The target is a PLAT domain-containing protein from Pseudochryseolinea flava.

Target sequence: MSLTLLLSCDDDNNAEPKIEAKPAVAEIQFEIDNSDAESLDPQEVTFYLRIERLSKEDFTFTEAFDTTFTVDVKHAPLKTLVVKKIAIADVNKETLNFCGGIQWTDHKGFSSCAYWNDTAKQNVCRLYTKW

Starting minibinder: MYIEFSVVVREPDGSLMVNYVTVPEELEPTPEEAKKVFASFFGVDPENINLKVSRRKVPVFDSFSSEELREKLIEFLKNR

Computed backbone of the complex, before any changes:
Amino acid sequence: MSLTLLLSCDDDNNAEPKIEAKPAVAEIQFEIDNSDAESLDPQEVTFYLRIERLSKEDFTFTEAFDTTFTVDVKHAPLKTLVVKKIAIADVNKETLNFCGGIQWTDHKGFSSCAYWNDTAKQNVCRLYTKW
Amino acid sequence: MYIEFSVVVREPDGSLMVNYVTVPEELEPTPEEAKKVFASFFGVDPENINLKVSRRKVPVFDSFSSEELREKLIEFLKNR
Repeated sequence: MSLTLLLSCDDDNNAEPKIEAKPAVAEIQFEIDNSDAESLDPQEVTFYLRIERLSKEDFTFTEAFDTTFTVDVKHAPLKTLVVKKIAIADVNKETLNFCGGIQWTDHKGFSSCAYWNDTAKQNVCRLYTKW
Repeated sequence: MYIEFSVVVREPDGSLMVNYVTVPEELEPTPEEAKKVFASFFGVDPENINLKVSRRKVPVFDSFSSEELREKLIEFLKNR
């Protein structure tokens, strides 16, 4: 009896700490700044906003958010904020990548992507209608 | 319209790198062709590359490395 208990007890001292699942709710913001609208020529612009889940385990993507819309810069709001909250089951096993893009009718488009960062104050993609 | 490849590369150290590459759909790229070009560019075995294919109105222009990768793919597609 005593020898068996001693052998069992010794195993605890060699264990590495286990990494527990760390859930999160990621907040992603897309800020569209049309505050220069009065100085712009009339035109339509097309936005796309995208959030994808990326598995760190098998490096696959799944869609979390994907939208495309067109506005007339002269009649769109001066500021638009799109906020998405995305649940993450375990930040050790997955992250988010978010992208925003704008395509003008008379200019080459622009886009920007970033990874969600759980230590950042904000995770914001900013798009400007002034090019 | 564009065809977009969302590219995940598994590096030898196990880390993941994401790139986005768009090309005009008129070039008719296939995932197999794109994977070959990307594997050659990154110097990895194709099994370390995963792709997602999407159709987009707006191209992605978010880094210099993504632009070079796009140019390599377009060059391949035009010369095949």

All structures and binding outcomes here are computational predictions, and none comes from an assay.

The first mutant carries S6T, in the binder's first strand, where the serine rests against the target's F61. When S6T is introduced, predicted binding improves. Threonine keeps that contact, and the binder's V18 now meets target N97 and its N50 meets target F61, although its Y20 loses a hydrogen bond to N97. The added methyl probably packs more snugly and suits a strand. S6T is carried forward.

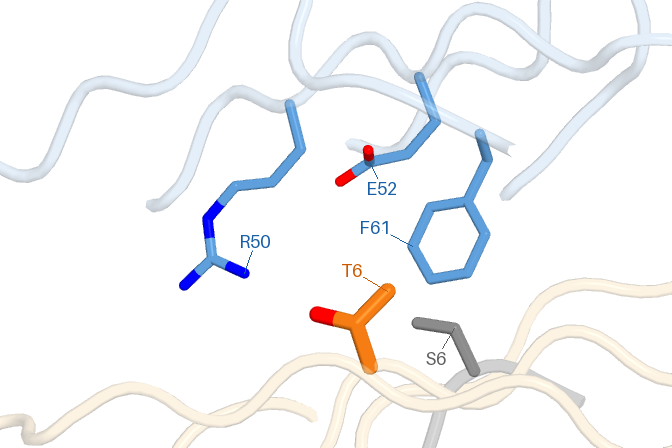
S6T beside target R50, E52 and F61, with the old side chain in gray, the new one in orange and target residues in blue. Dashes in these pictures mark polar contacts in a single prediction; some don't hold up in repeat predictions, and the text doesn't count them.

The next mutant combines V18P, D62A and S63Q. Binder V18, in the second strand, lies against target L54 and N97, while loop residues D62 and S63 graze target S111, with D62 also brushing G109. The verdict is sharply reduced predicted binding. No reliable complex is modelled. Proline, which lacks the backbone NH used in strand pairing, is a plausible cause, but the mutations are not tested separately.

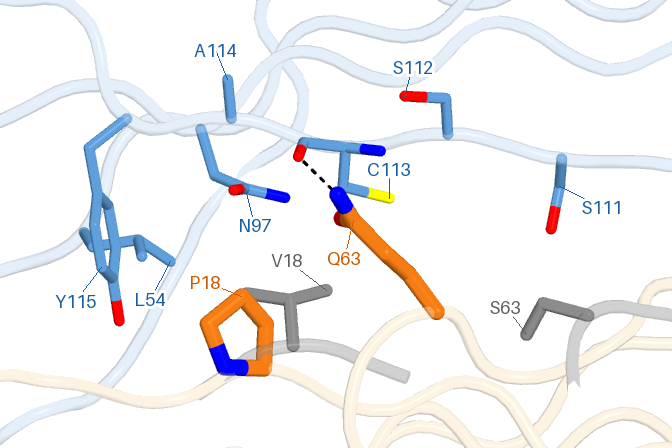
V18P and S63Q with target L54, N97 and S111 through Y115.

R10P replaces a first-strand arginine that leans on the target's F59. Where this mutation is made, the binder's computed affinity falls steeply. The binder has no clear placement on the target. Proline offers no long side chain to lay across the aromatic ring and may also distort the strand.

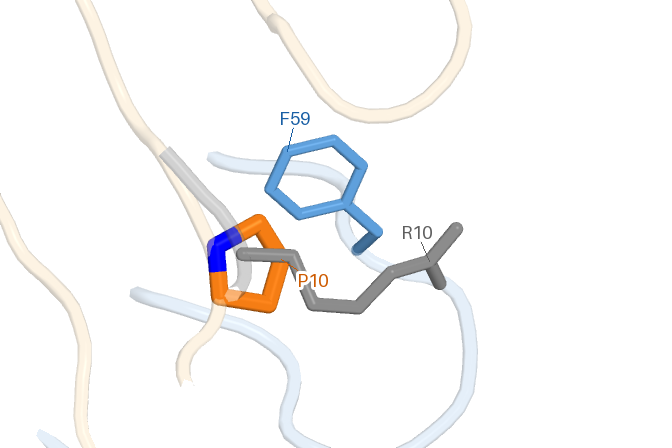
R10P overlaid on the earlier design's pose, with target F59.

L51A shortens a third-strand leucine that has only glancing contact with target F61. When it enters the best design so far, predicted binding declines drastically. No dependable pose emerges, which so small a contact does not explain. The leucine may instead support the binder's own fold.

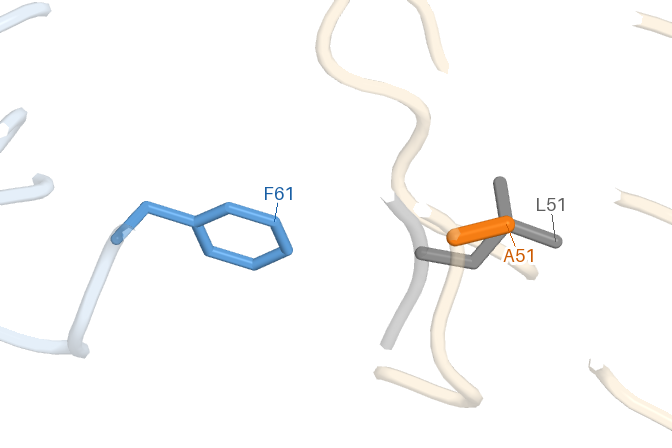
L51A with target F61.

E47D, N50H and K52P come together. Binder loop residue E47 just reaches target F59. In the third strand, N50 hydrogen-bonds to the backbone of F59 and packs against target F59 and F61, and K52 also lies on that F61. The predicted verdict is greatly reduced binding. The complex becomes uncertain. Losing the asparagine's hydrogen bond or putting proline in a strand could each be responsible.

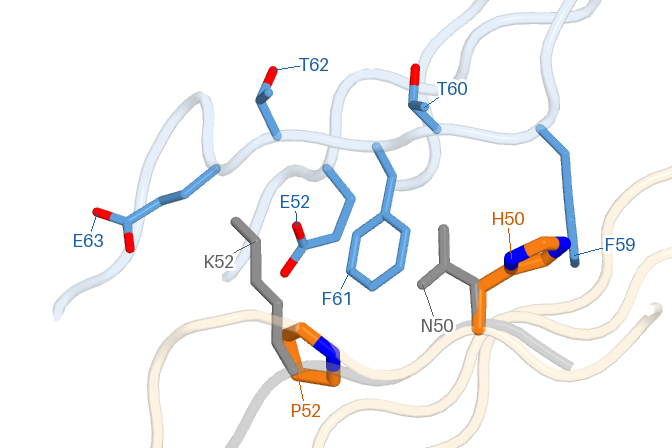
N50H and K52P overlaid on the earlier design's pose, with target E52 and F59 through E63.

R10F puts an aromatic ring in place of the binder arginine that rests on target F59. With this mutation, modelled affinity drops a long way. No convincing bound arrangement remains. Although stacking two rings might seem attractive, the failure of both phenylalanine and proline suggests that the site prefers a long, flexible, charged side chain.

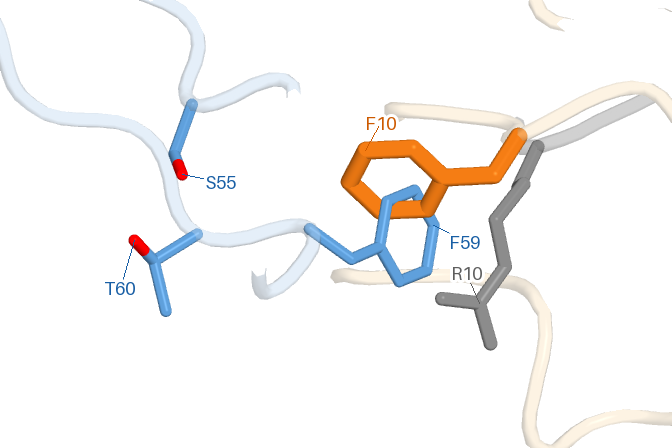
R10F overlaid on the earlier design's pose, with target S55, F59 and T60.

E47A removes a binder loop glutamate that only skims target F59. When it is introduced, predicted binding holds steady. Alanine skims the same residue, and the binder's F61 picks up contact with target G109. The acid appears to contribute little, and the mutation is not kept.

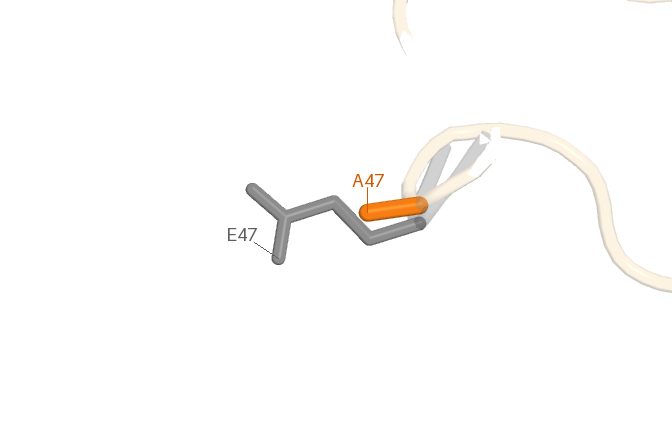
E47A, with no target residue near enough to draw.

S54K changes a third-strand serine that has no consistent contact with the target. The verdict on S54K is improved binding in the prediction. Lysine forms salt bridges with target E63 and D66, probably because it has both the reach and the positive charge that serine lacks. The binder's K52 also gains a hydrogen bond to the backbone of target F61, and the backbone of its S63 gains one to target S111. S54K joins S6T in the best design so far.

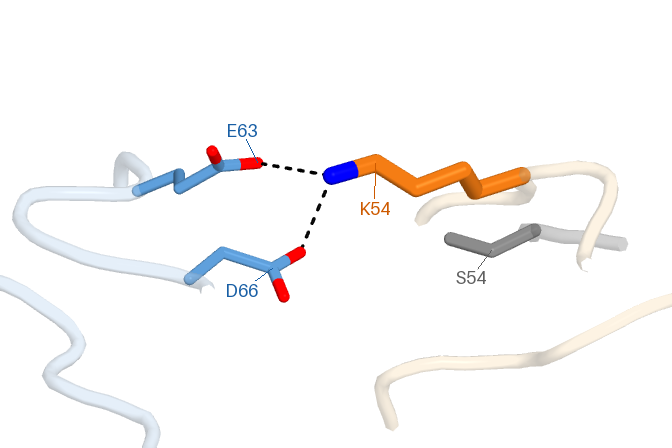
S54K with target E63 and D66.

Y20V replaces a second-strand tyrosine that packs against target R50, E52 and C99 and hydrogen-bonds to E52. Where it is made, expected affinity falls heavily. Valine retains only the R50 contact, and binder S63 loses its hydrogen bond to target S111. New hydrogen bonds, from binder T6 to target R50 and from the backbones of binder M17 and V18 to target Y115, do not compensate. The tyrosine's broad ring and hydroxyl both seem to matter.

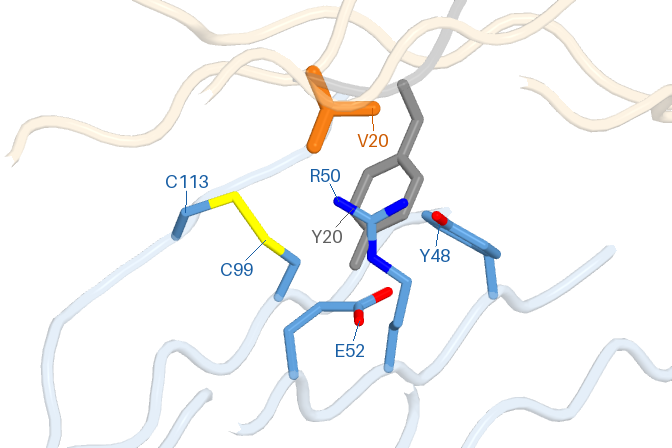
Y20V with target Y48, R50, E52, C99 and C113.

N50Y alters the binder asparagine that hydrogen-bonds to the backbone of target F59 and nestles against target F59 and F61. When it is introduced, computed binding declines severely. The model cannot settle on a pose. A small amide probably fits this spot better than a ring, which also agrees with the earlier mutant containing N50H.

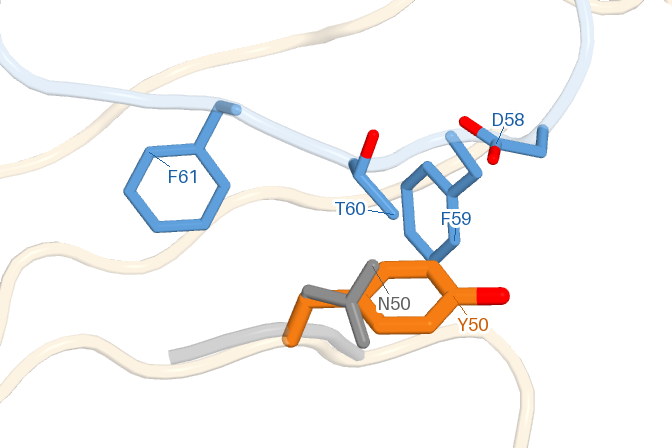
N50Y overlaid on the earlier design's pose, with target D58 through F61.

Another mutant combines M17Q, R56H and E67D. Binder M17 grazes target Y115. R56, in the third strand, forms a salt bridge with target D66 while sitting near the like-charged target R50. E67, in the second helix, packs and pairs with target K108. The verdict is reduced predicted binding. Q17 still grazes Y115 and D67 keeps the salt bridge, but H56 only brushes target R50 and T68. Binder K54 now lies near R50, and the backbone of binder P59 hydrogen-bonds to target Y48. Losing the D66 pairing is a likely cause, though it is not isolated here.

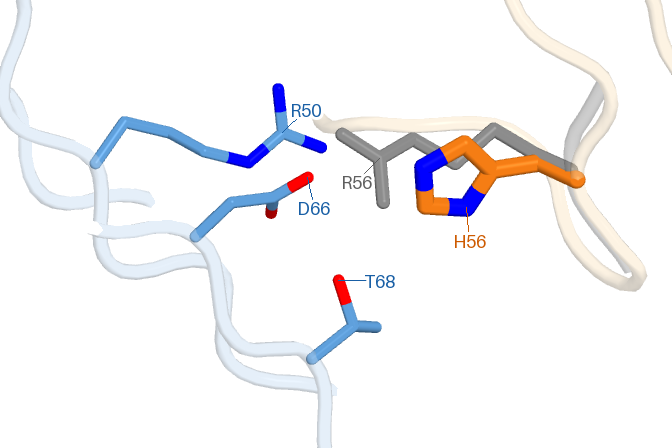
R56H with target R50, D66 and T68.

T6L enlarges the binder threonine, which at this stage is tucked against target E52 and F61. Where T6L is made, predicted affinity plunges. No trustworthy complex is obtained. Since serine is tolerated and threonine does better, the space probably accepts an extra methyl but not a leucine.

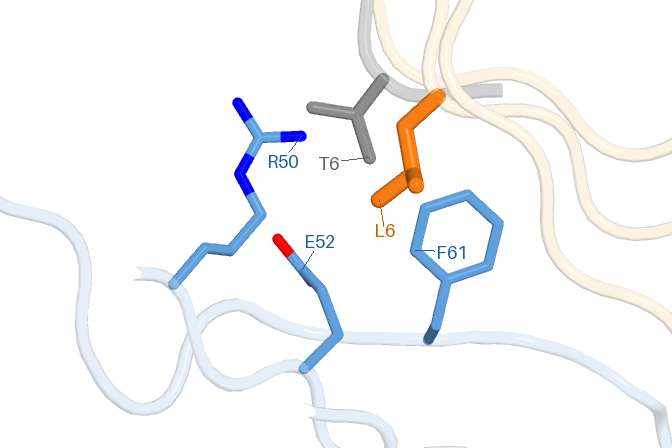
T6L with target R50, E52 and F61.

R10K, R56K and F61K place three lysines in the binder. R10 rests on target F59, R56 pairs with target D66 near R50, and the binder's loop residue F61 packs against target Y48 and Q103. When these enter the best design so far, predicted binding improves. K10 and K56 keep the arginines' contacts, while K61 only grazes Q103. Binder D62 now lies against target K108, and binder S63 packs on target Y48 and makes a backbone-to-backbone hydrogen bond with S111. Binder E67 loses its hold on K108. The loop may be settling more closely along the target's strand, but no single mutation can take the credit. All three are carried forward.

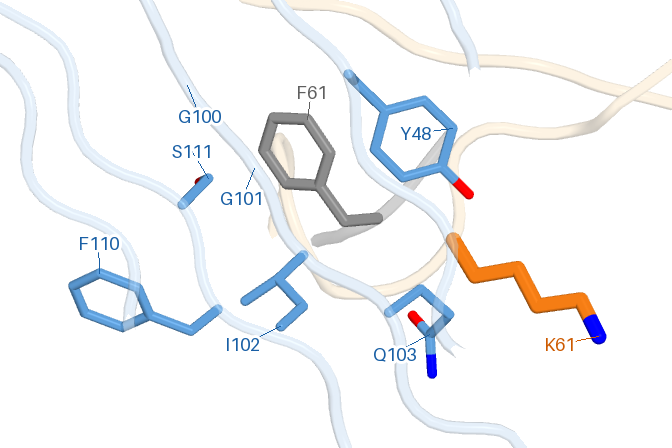
F61K with target Y48, G100 through Q103, F110 and S111.

K56L removes the charge from the binder lysine that pairs with target D66 close to R50. The verdict on K56L is much weaker predicted binding. Leucine finds no stable contact, and packing is lost between binder T6 and target E52 and between binder V58 and target T68, although binder E67 regains its salt bridge to K108. Together with the arginine, lysine and histidine results, this suggests that attraction to D66 outweighs repulsion from R50.

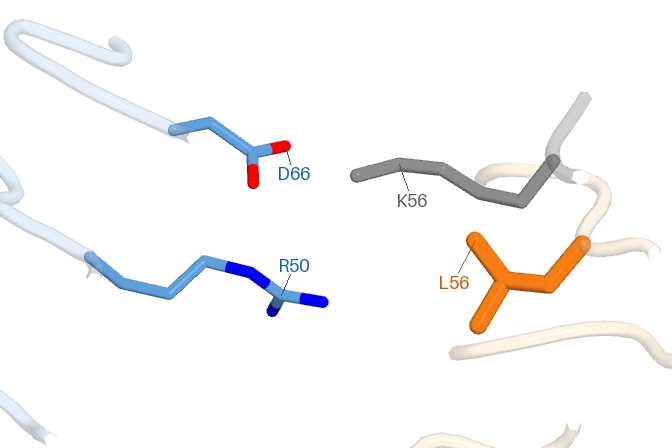
K56L with target R50 and D66.

V58I adds a carbon to a binder loop valine that sits against target T68. Where it is made, computed affinity drops markedly. Isoleucine has no lasting target contact, and the backbone-to-backbone hydrogen bond between binder S63 and target S111 disappears. Even this little extra bulk may displace the loop.

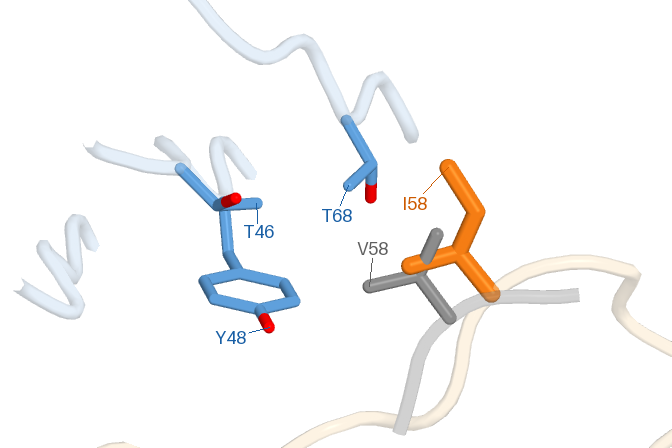
V58I with target T46, Y48 and T68.

M17L replaces a second-strand methionine that has only light contact with target Y115. When it is introduced, predicted binding stays about the same. Leucine makes no regular contact, and binder L16 and V18 stop packing on target L54, at no evident cost. The side chain at 17 seems peripheral, and the mutation is not kept.

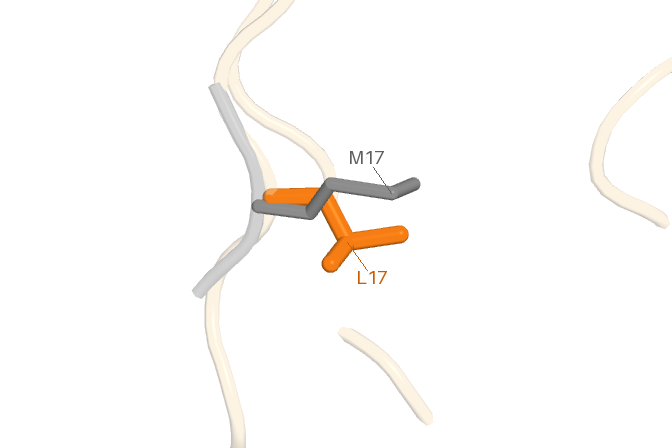
M17L, with no target residue close enough to show.

The best design overall carries S6T, R10K, S54K, R56K and F61K. It is predicted to bind far better than the starting minibinder, and its interface is modelled with confidence.

Final sequence: MYIEFTVVVKEPDGSLMVNYVTVPEELEPTPEEAKKVFASFFGVDPENINLKVKRKKVPVKDSFSSEELREKLIEFLKNR

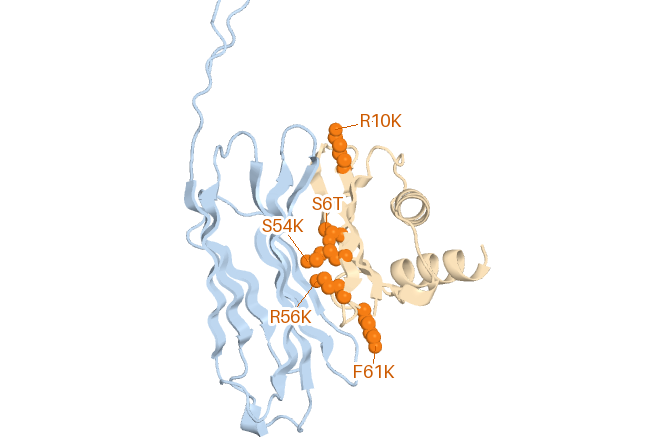
The whole final complex, with the target in pale blue, the binder in pale orange and side chains that differ from the start as orange spheres.

The predictions favor a binder whose strands closely cover the target's L54, F59 and F61. That means a small threonine at binder position 6, a flexible lysine or arginine at 10, and asparagine at 50 to hydrogen-bond to the F59 backbone, with binder V8, L16, V18 and K52 completing the packing. They also favor tyrosine at binder position 20, spanning target R50, E52 and C99, and long, positive side chains at 54 and 56 for the acidic patch of target E63 and D66.

In the binder's loop, the preferred arrangement has valine at 58 against target T68, V60 on target Y48, and the S63 backbone paired with target S111. Binder F64, never varied, covers target Y48, C99 through G101 and S111. Binder positions 17 and 47 appear more forgiving. The predictions argue against proline in the strands, extra bulk at 6, 50 or 58, an aromatic ring at 10, loss of charge at 56, and trimming Y20 or L51, even though L51 hardly meets the target.